A binder at this site on a Moraxellaceae protein-tyrosine-phosphatase faced a mixed chemical problem. Loops and helices presented nonpolar side chains, which favor burial, beside a histidine, backbone polar groups and charged residues, which need either water or a suitable partner. The binder was a nanobody, and each variant was built on the running best and compared with it. All structures and binding changes described here were predicted by computation, and none was observed experimentally.

The target sequence: MSEKISVLFVCLGNICRSPTAEGIFISMVEKAGWQDVFKIDSAGTAAHYVGEPPDRRAQKQAKARGYDLSRLRARFISPADFEKFDYVLVMDRRNMREMEKVRQYCRNPKAKLQLFLDYHPVHKGGEVPDPFGGEEKGFELVLDLVEATCENLLKTLLQEKGLTNCGC

The starting nanobody: QVKLEESGGGLVQAGGSLRLSCAASGSTSSIGAMGWFRQAPGKEREFVADINWLIDITYYADSVKGRFTIYRDNYKNTVYLQMNSLKPEDTAVYYCNAKGAWNNNSYWGQGTQVTVSS

Numbering runs sequentially along each chain and follows no antibody scheme. In the starting model, the binder's framework residues Phe37 and Phe47 joined Asp50 and Tyr59 of CDR2 around the target's His48. Elsewhere CDR2 met a target helix bearing Glu98, Lys101, Val102 and Tyr105, while CDR3 reached the target's Val50 and the stretch from Ser78 to Ala80.

The first substitution was isoleucine 55 to threonine, in CDR2, where the isoleucine lay against the target's Glu98, Lys101 and Val102. The variant showed essentially unchanged predicted binding and was not kept. Threonine still touched Lys101 and Val102 but not Glu98, and the binder's Asn52 lost its contacts with the target's Thr45 and Phe76. A smaller, uncharged, branched side chain was apparently tolerable here.

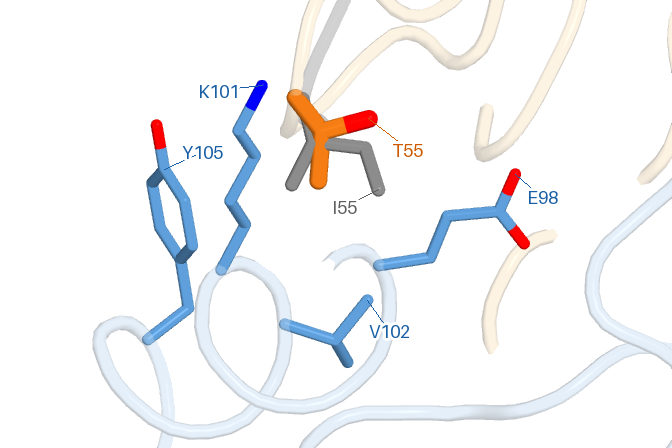
Isoleucine 55 to threonine is shown near the target's Glu98, Lys101, Val102 and Tyr105, with the old side chain gray, the new one orange and target residues blue. The close-ups each come from a single predicted structure, whose polar contacts are dashed; the text counts only contacts that most of the models share.

Leucine 54 to phenylalanine, in CDR2, was paired with alanine 101 to proline, in CDR3. The leucine rested on the target's Pro79 and made a backbone hydrogen bond to Tyr105; the alanine only grazed the target's Phe76, Ile77 and Ser78. This form was predicted to grip the target far less tightly, and it could not be placed reliably. The larger ring may have crowded the site, or proline may have distorted the loop.

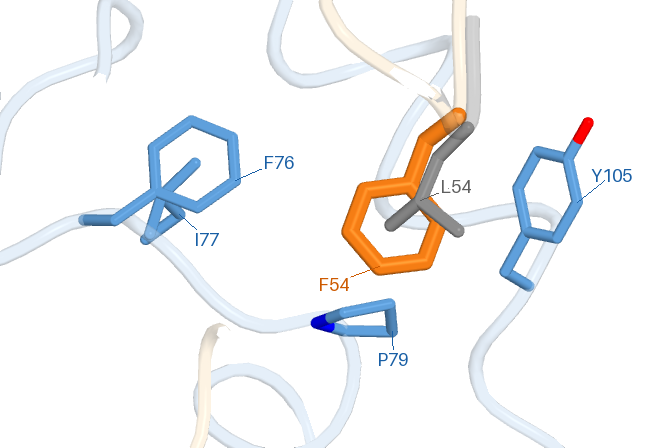
Leucine 54 to phenylalanine is shown with the target's Phe76, Ile77, Pro79 and Tyr105.

Tyrosine 59 to leucine came with asparagine 104 to methionine, in CDR3. The tyrosine packed against the target's Leu12, Ala46, His48 and Arg94 and hydrogen-bonded to Glu98, while the asparagine touched the target's Val50. Together the changes greatly decreased the computed affinity, leaving no trustworthy model of the complex. Losing the well-connected aromatic ring was a plausible cause, though methionine could have contributed.

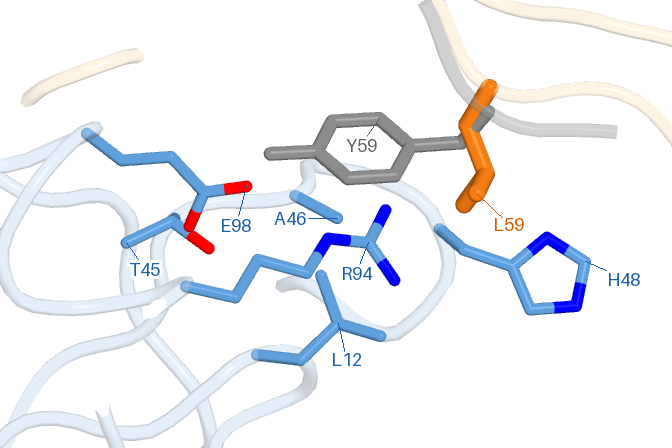
Tyrosine 59 to leucine is shown with the target's Leu12, Thr45, Ala46, His48, Arg94 and Glu98.

Asparagine 104 to glutamine then altered that neighbor of the target's Val50 on its own. The variant was expected to bind more tightly than the running best, and replaced it. Gln104 gave up Val50 and hydrogen-bonded to the backbone of the target's Phe76. Glutamine carries the same amide one methylene farther out, which probably brought this partner within reach.

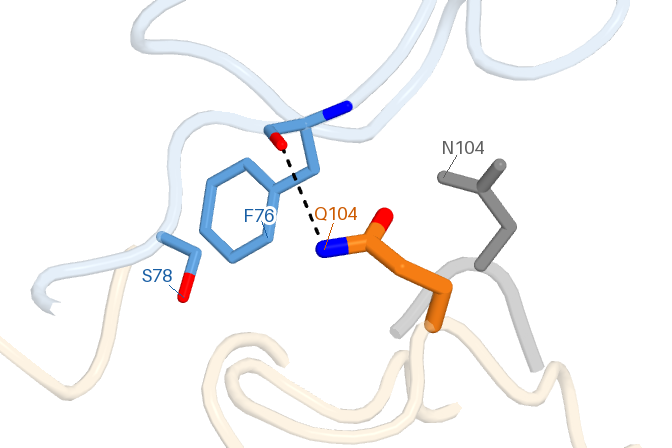
Asparagine 104 to glutamine is shown with the target's Phe76 and Ser78, the old binder laid onto the new pose.

Leucine 54 to arginine replaced a side chain that now lay on both Pro79 and Tyr105 of the target. This variant showed sharply reduced predicted binding. The backbone hydrogen bond to Tyr105 survived, but the packing vanished. Other contacts shifted too: the binder's Tyr59 gained a hydrogen bond to the target's Thr45, while Asn52 and Ala101 lost theirs to Thr45 and Ser78. A long, charged side chain seemed poorly suited to covering these rings.

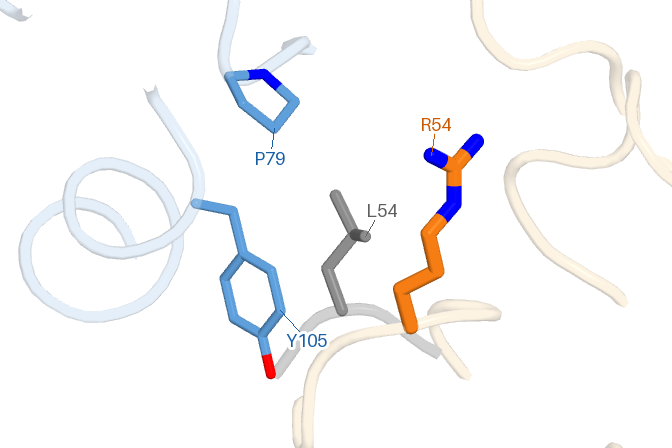
Leucine 54 to arginine is shown with the target's Pro79 and Tyr105.

Asparagine 103 to aspartate changed a CDR3 residue with no lasting target contact. This form gripped the target more tightly in the prediction and became the running best. Aspartate made no lasting contact either, so the contacts did not explain the gain. An effect of the negative charge on loop shape or longer-range electrostatics was possible.

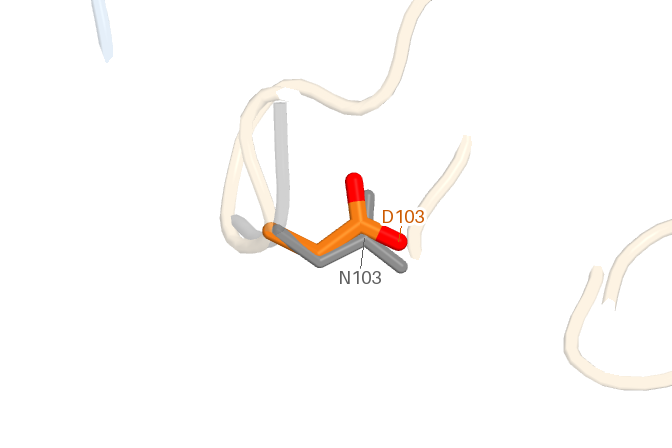
Asparagine 103 to aspartate is shown, with no target residue close enough to draw.

Tryptophan 53 to tyrosine, in CDR2, was combined with lysine 99 to phenylalanine, in CDR3. The tryptophan brushed the target's Tyr105, and the lysine lay along the target's Ala47 and Val50. The pair left the modelled affinity about the same and was not carried forward. Tyr53 remained peripheral, while Phe99 kept Val50 and traded Ala47 for Phe76. The ring may have stood in for lysine's hydrocarbon stem, although offsetting effects could not be excluded.

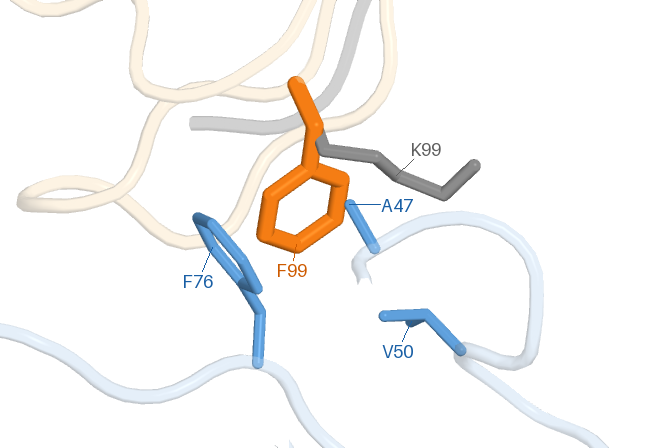
Lysine 99 to phenylalanine is shown with the target's Ala47, Val50 and Phe76.

Isoleucine 55 to glutamate revisited a residue then packed against the target's Glu98 and Lys101. The variant was predicted to bind far less tightly than the running best, and no dependable pose emerged. Since neutral threonine had been tolerated, charge was the likely problem. Repulsion from Glu98 and the cost of stripping water from a carboxylate could have outweighed any attraction to Lys101.

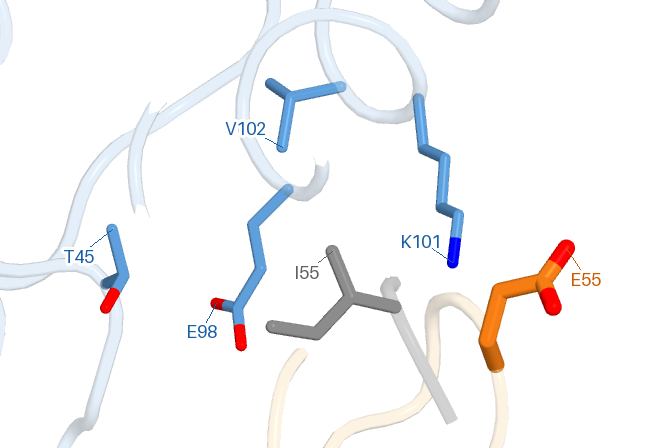
Isoleucine 55 to glutamate is shown with the target's Thr45, Glu98, Lys101 and Val102.

Alanine 33 to phenylalanine, in CDR1, accompanied isoleucine 57 to tyrosine, in CDR2. The old residues touched the target's Phe76 and Glu98, respectively. The variant showed reduced computed binding. Phe33 additionally reached the target's Ala46 and Ala47, Tyr57 reached Lys101, and further contacts formed nearby. However, the binder's Asp50 lost its hold on His48, and Asn52 its hydrogen bond to Thr45. The added bulk may have displaced polar interactions worth more than the new packing.

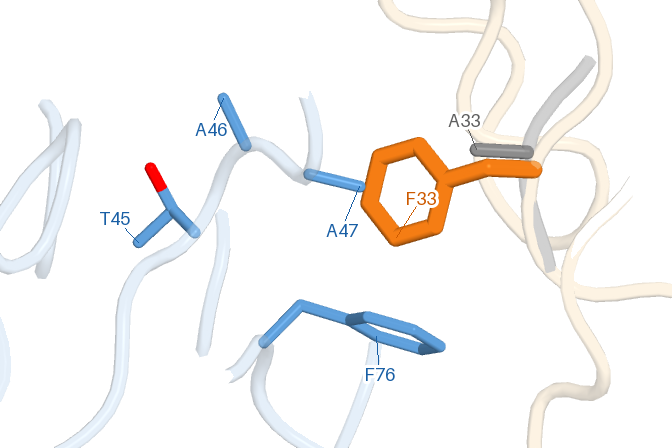
Alanine 33 to phenylalanine is shown with the target's Thr45, Ala46, Ala47 and Phe76.

Alanine 101 to leucine enlarged a binder residue that now packed on the target's Phe76 and hydrogen-bonded through its backbone to Ser78. This form was expected to grip the target much less tightly. Leucine preserved the hydrogen bond but leaned on Pro79 in place of Phe76, which the binder's Gln104 now packed against. The space probably suited a methyl group better than a longer branch.

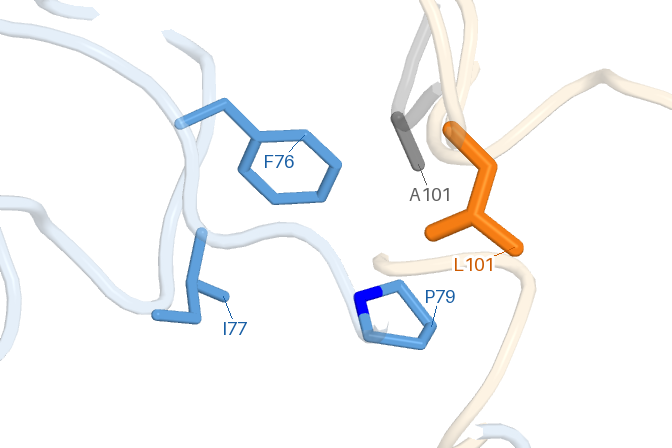
Alanine 101 to leucine is shown with the target's Phe76, Ile77 and Pro79.

Isoleucine 57 to threonine was made with glycine 100 to leucine, in CDR3. The isoleucine rested on the target's Glu98, and the glycine was in slight contact with Phe76. These changes decreased the predicted affinity. Thr57 left Glu98 and only skimmed the target's Arg94, while Leu100 remained marginal to Phe76. Glycine permits backbone angles that leucine disfavors, so loop strain was one possibility, but the substitutions were not separated.

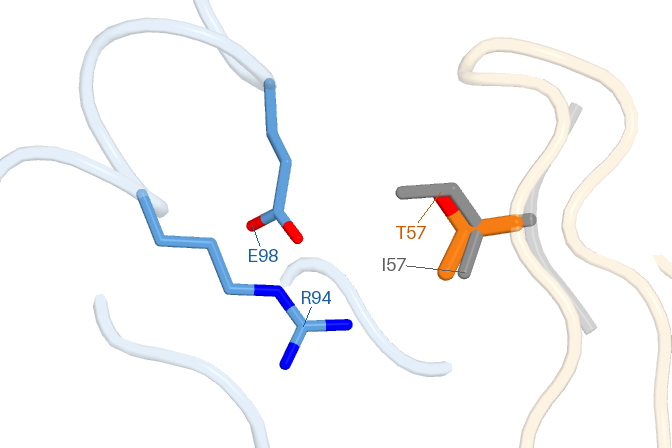
Isoleucine 57 to threonine is shown with the target's Arg94 and Glu98.

Alanine 33 to phenylalanine returned alongside aspartate 50 to leucine. The alanine touched the target's Phe76; the aspartate both packed against and hydrogen-bonded to His48. The variant was computed to bind far more weakly than the running best, with no credible placement on the target. Leucine cannot reproduce that side-chain hydrogen bond, and the ring at position 33 may have added crowding.

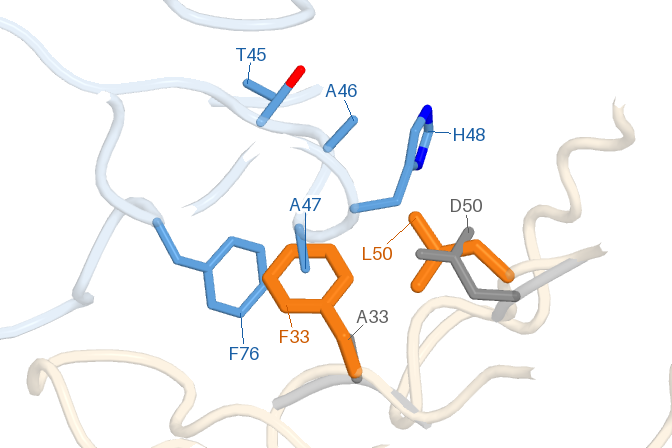
Alanine 33 to phenylalanine and aspartate 50 to leucine are shown on the earlier design's pose, with the target's Thr45, Ala46, Ala47, His48 and Phe76.

Tryptophan 53 to tyrosine and isoleucine 57 to threonine were then joined, replacing residues that grazed the target's Tyr105 and packed on its Glu98, respectively. The variant showed improved predicted binding and became the running best. Tyr53 stayed at the fringe of Tyr105 and Thr57 at the fringe of Arg94, so the contacts offered no clear explanation. Neither substitution could take sole credit, though the result cast suspicion on Leu100 in the earlier threonine pairing.

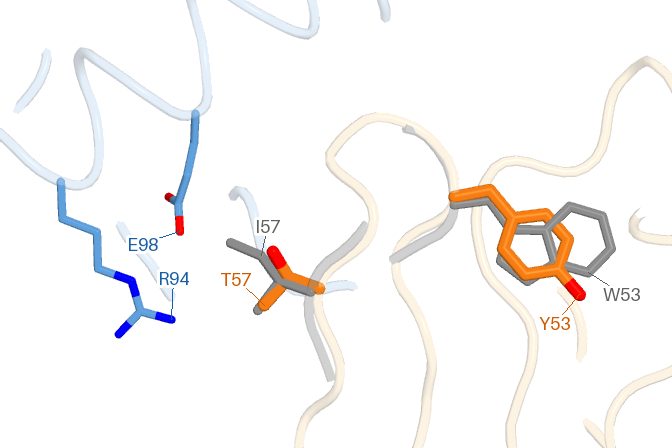
Isoleucine 57 to threonine and tryptophan 53 to tyrosine are shown with the target's Arg94 and Glu98.

Aspartate 50 to tryptophan was paired with tyrosine 59 to histidine. The aspartate hydrogen-bonded to the target's His48, and the tyrosine covered Leu12, Ala46 and His48. In the model, this form gripped the target far less tightly. Trp50 touched only the target's Ala47, and His59 retained only His48. The combined loss of a polar partner and broad aromatic packing probably undermined this part of the interface.

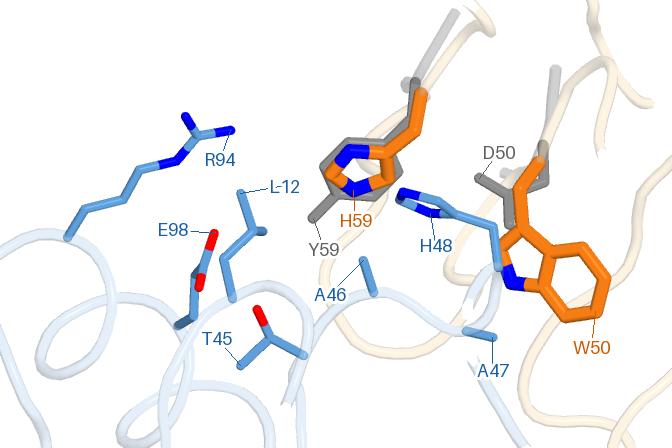
Tyrosine 59 to histidine and aspartate 50 to tryptophan are shown with the target's Leu12, Thr45, Ala46, Ala47, His48, Arg94 and Glu98.

Alanine 101 to isoleucine altered the binder residue whose backbone hydrogen-bonded to the target's Ser78. The change decreased the expected affinity. Isoleucine kept the bond and packed against Phe76 and Pro79, but the binder's neighboring Trp102 lost contact with the target's Tyr105. As with leucine, extra bulk seemed to disturb the loop's fit despite adding a contact.

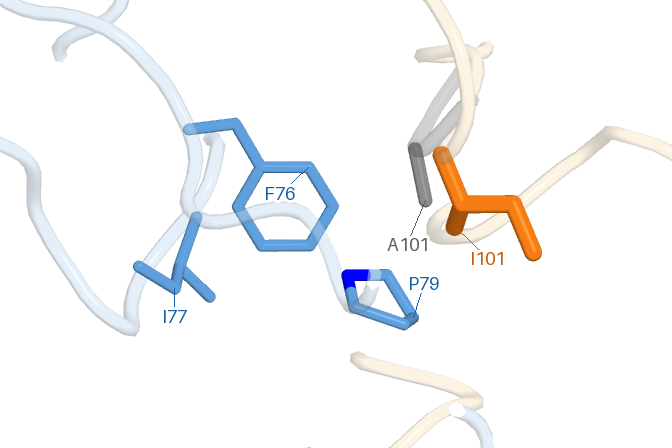
Alanine 101 to isoleucine is shown with the target's Phe76, Ile77 and Pro79.

Tryptophan 102 to asparagine replaced a CDR3 ring spread across the target's Pro79, Ala80 and Tyr105. The variant was predicted to bind much less tightly than the running best. Asn102 hydrogen-bonded to the target's Ser78 but retained none of that packing. The new bond apparently could not repay the loss of so much nonpolar cover.

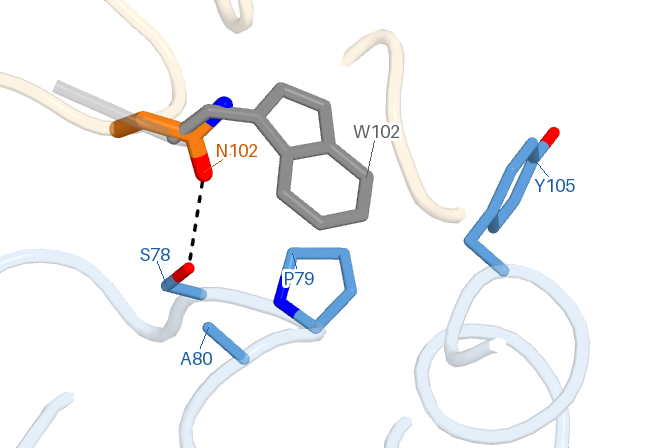
Tryptophan 102 to asparagine is shown with the target's Ser78, Pro79, Ala80 and Tyr105.

The best design overall carried tryptophan 53 to tyrosine, isoleucine 57 to threonine, asparagine 103 to aspartate and asparagine 104 to glutamine. Its interface was confidently modelled, and its predicted binding was far better than that of the starting nanobody.

The final sequence: QVKLEESGGGLVQAGGSLRLSCAASGSTSSIGAMGWFRQAPGKEREFVADINYLIDTTYYADSVKGRFTIYRDNYKNTVYLQMNSLKPEDTAVYYCNAKGAWDQNSYWGQGTQVTVSS

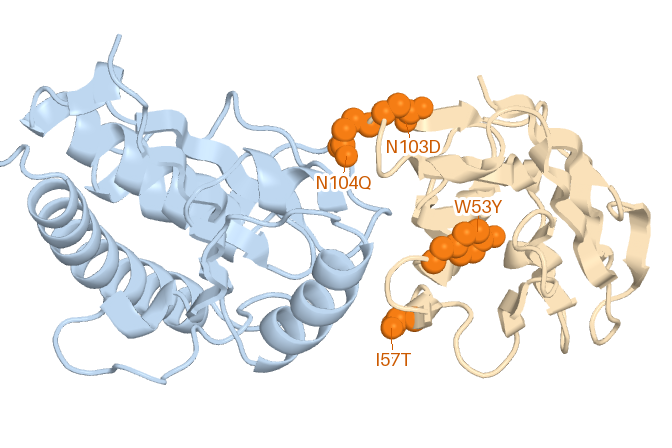
The whole final complex is shown with the target pale blue, the binder pale orange and the side chains that differ from the start as orange spheres.

For this target, the predictions favored nonpolar cover over Pro79 and Tyr105, supplied by the binder's Leu54 and Trp102. Around the target's His48 they favored keeping Asp50 as a hydrogen-bonding partner among the rings of Phe37, Phe47 and Tyr59, although positions 50 and 59 were changed only in pairs and the two phenylalanines never. Near the target's Phe76 and Ser78, they favored a small alanine at binder position 101 and an amide long enough to reach the backbone from position 104. Aspartate at 103 and the combination of Tyr53 with Thr57 were also preferred, for reasons the contacts left unclear.

The predictions argued against arginine at binder position 54, glutamate at 55 beside the target's Glu98, bulk at 101 and a small polar residue at 102. Less directly, they discouraged a large ring at 33 and replacing the glycine at 100. Throughout, a new contact tended to be a poor bargain when it cost existing packing or a well-placed hydrogen bond.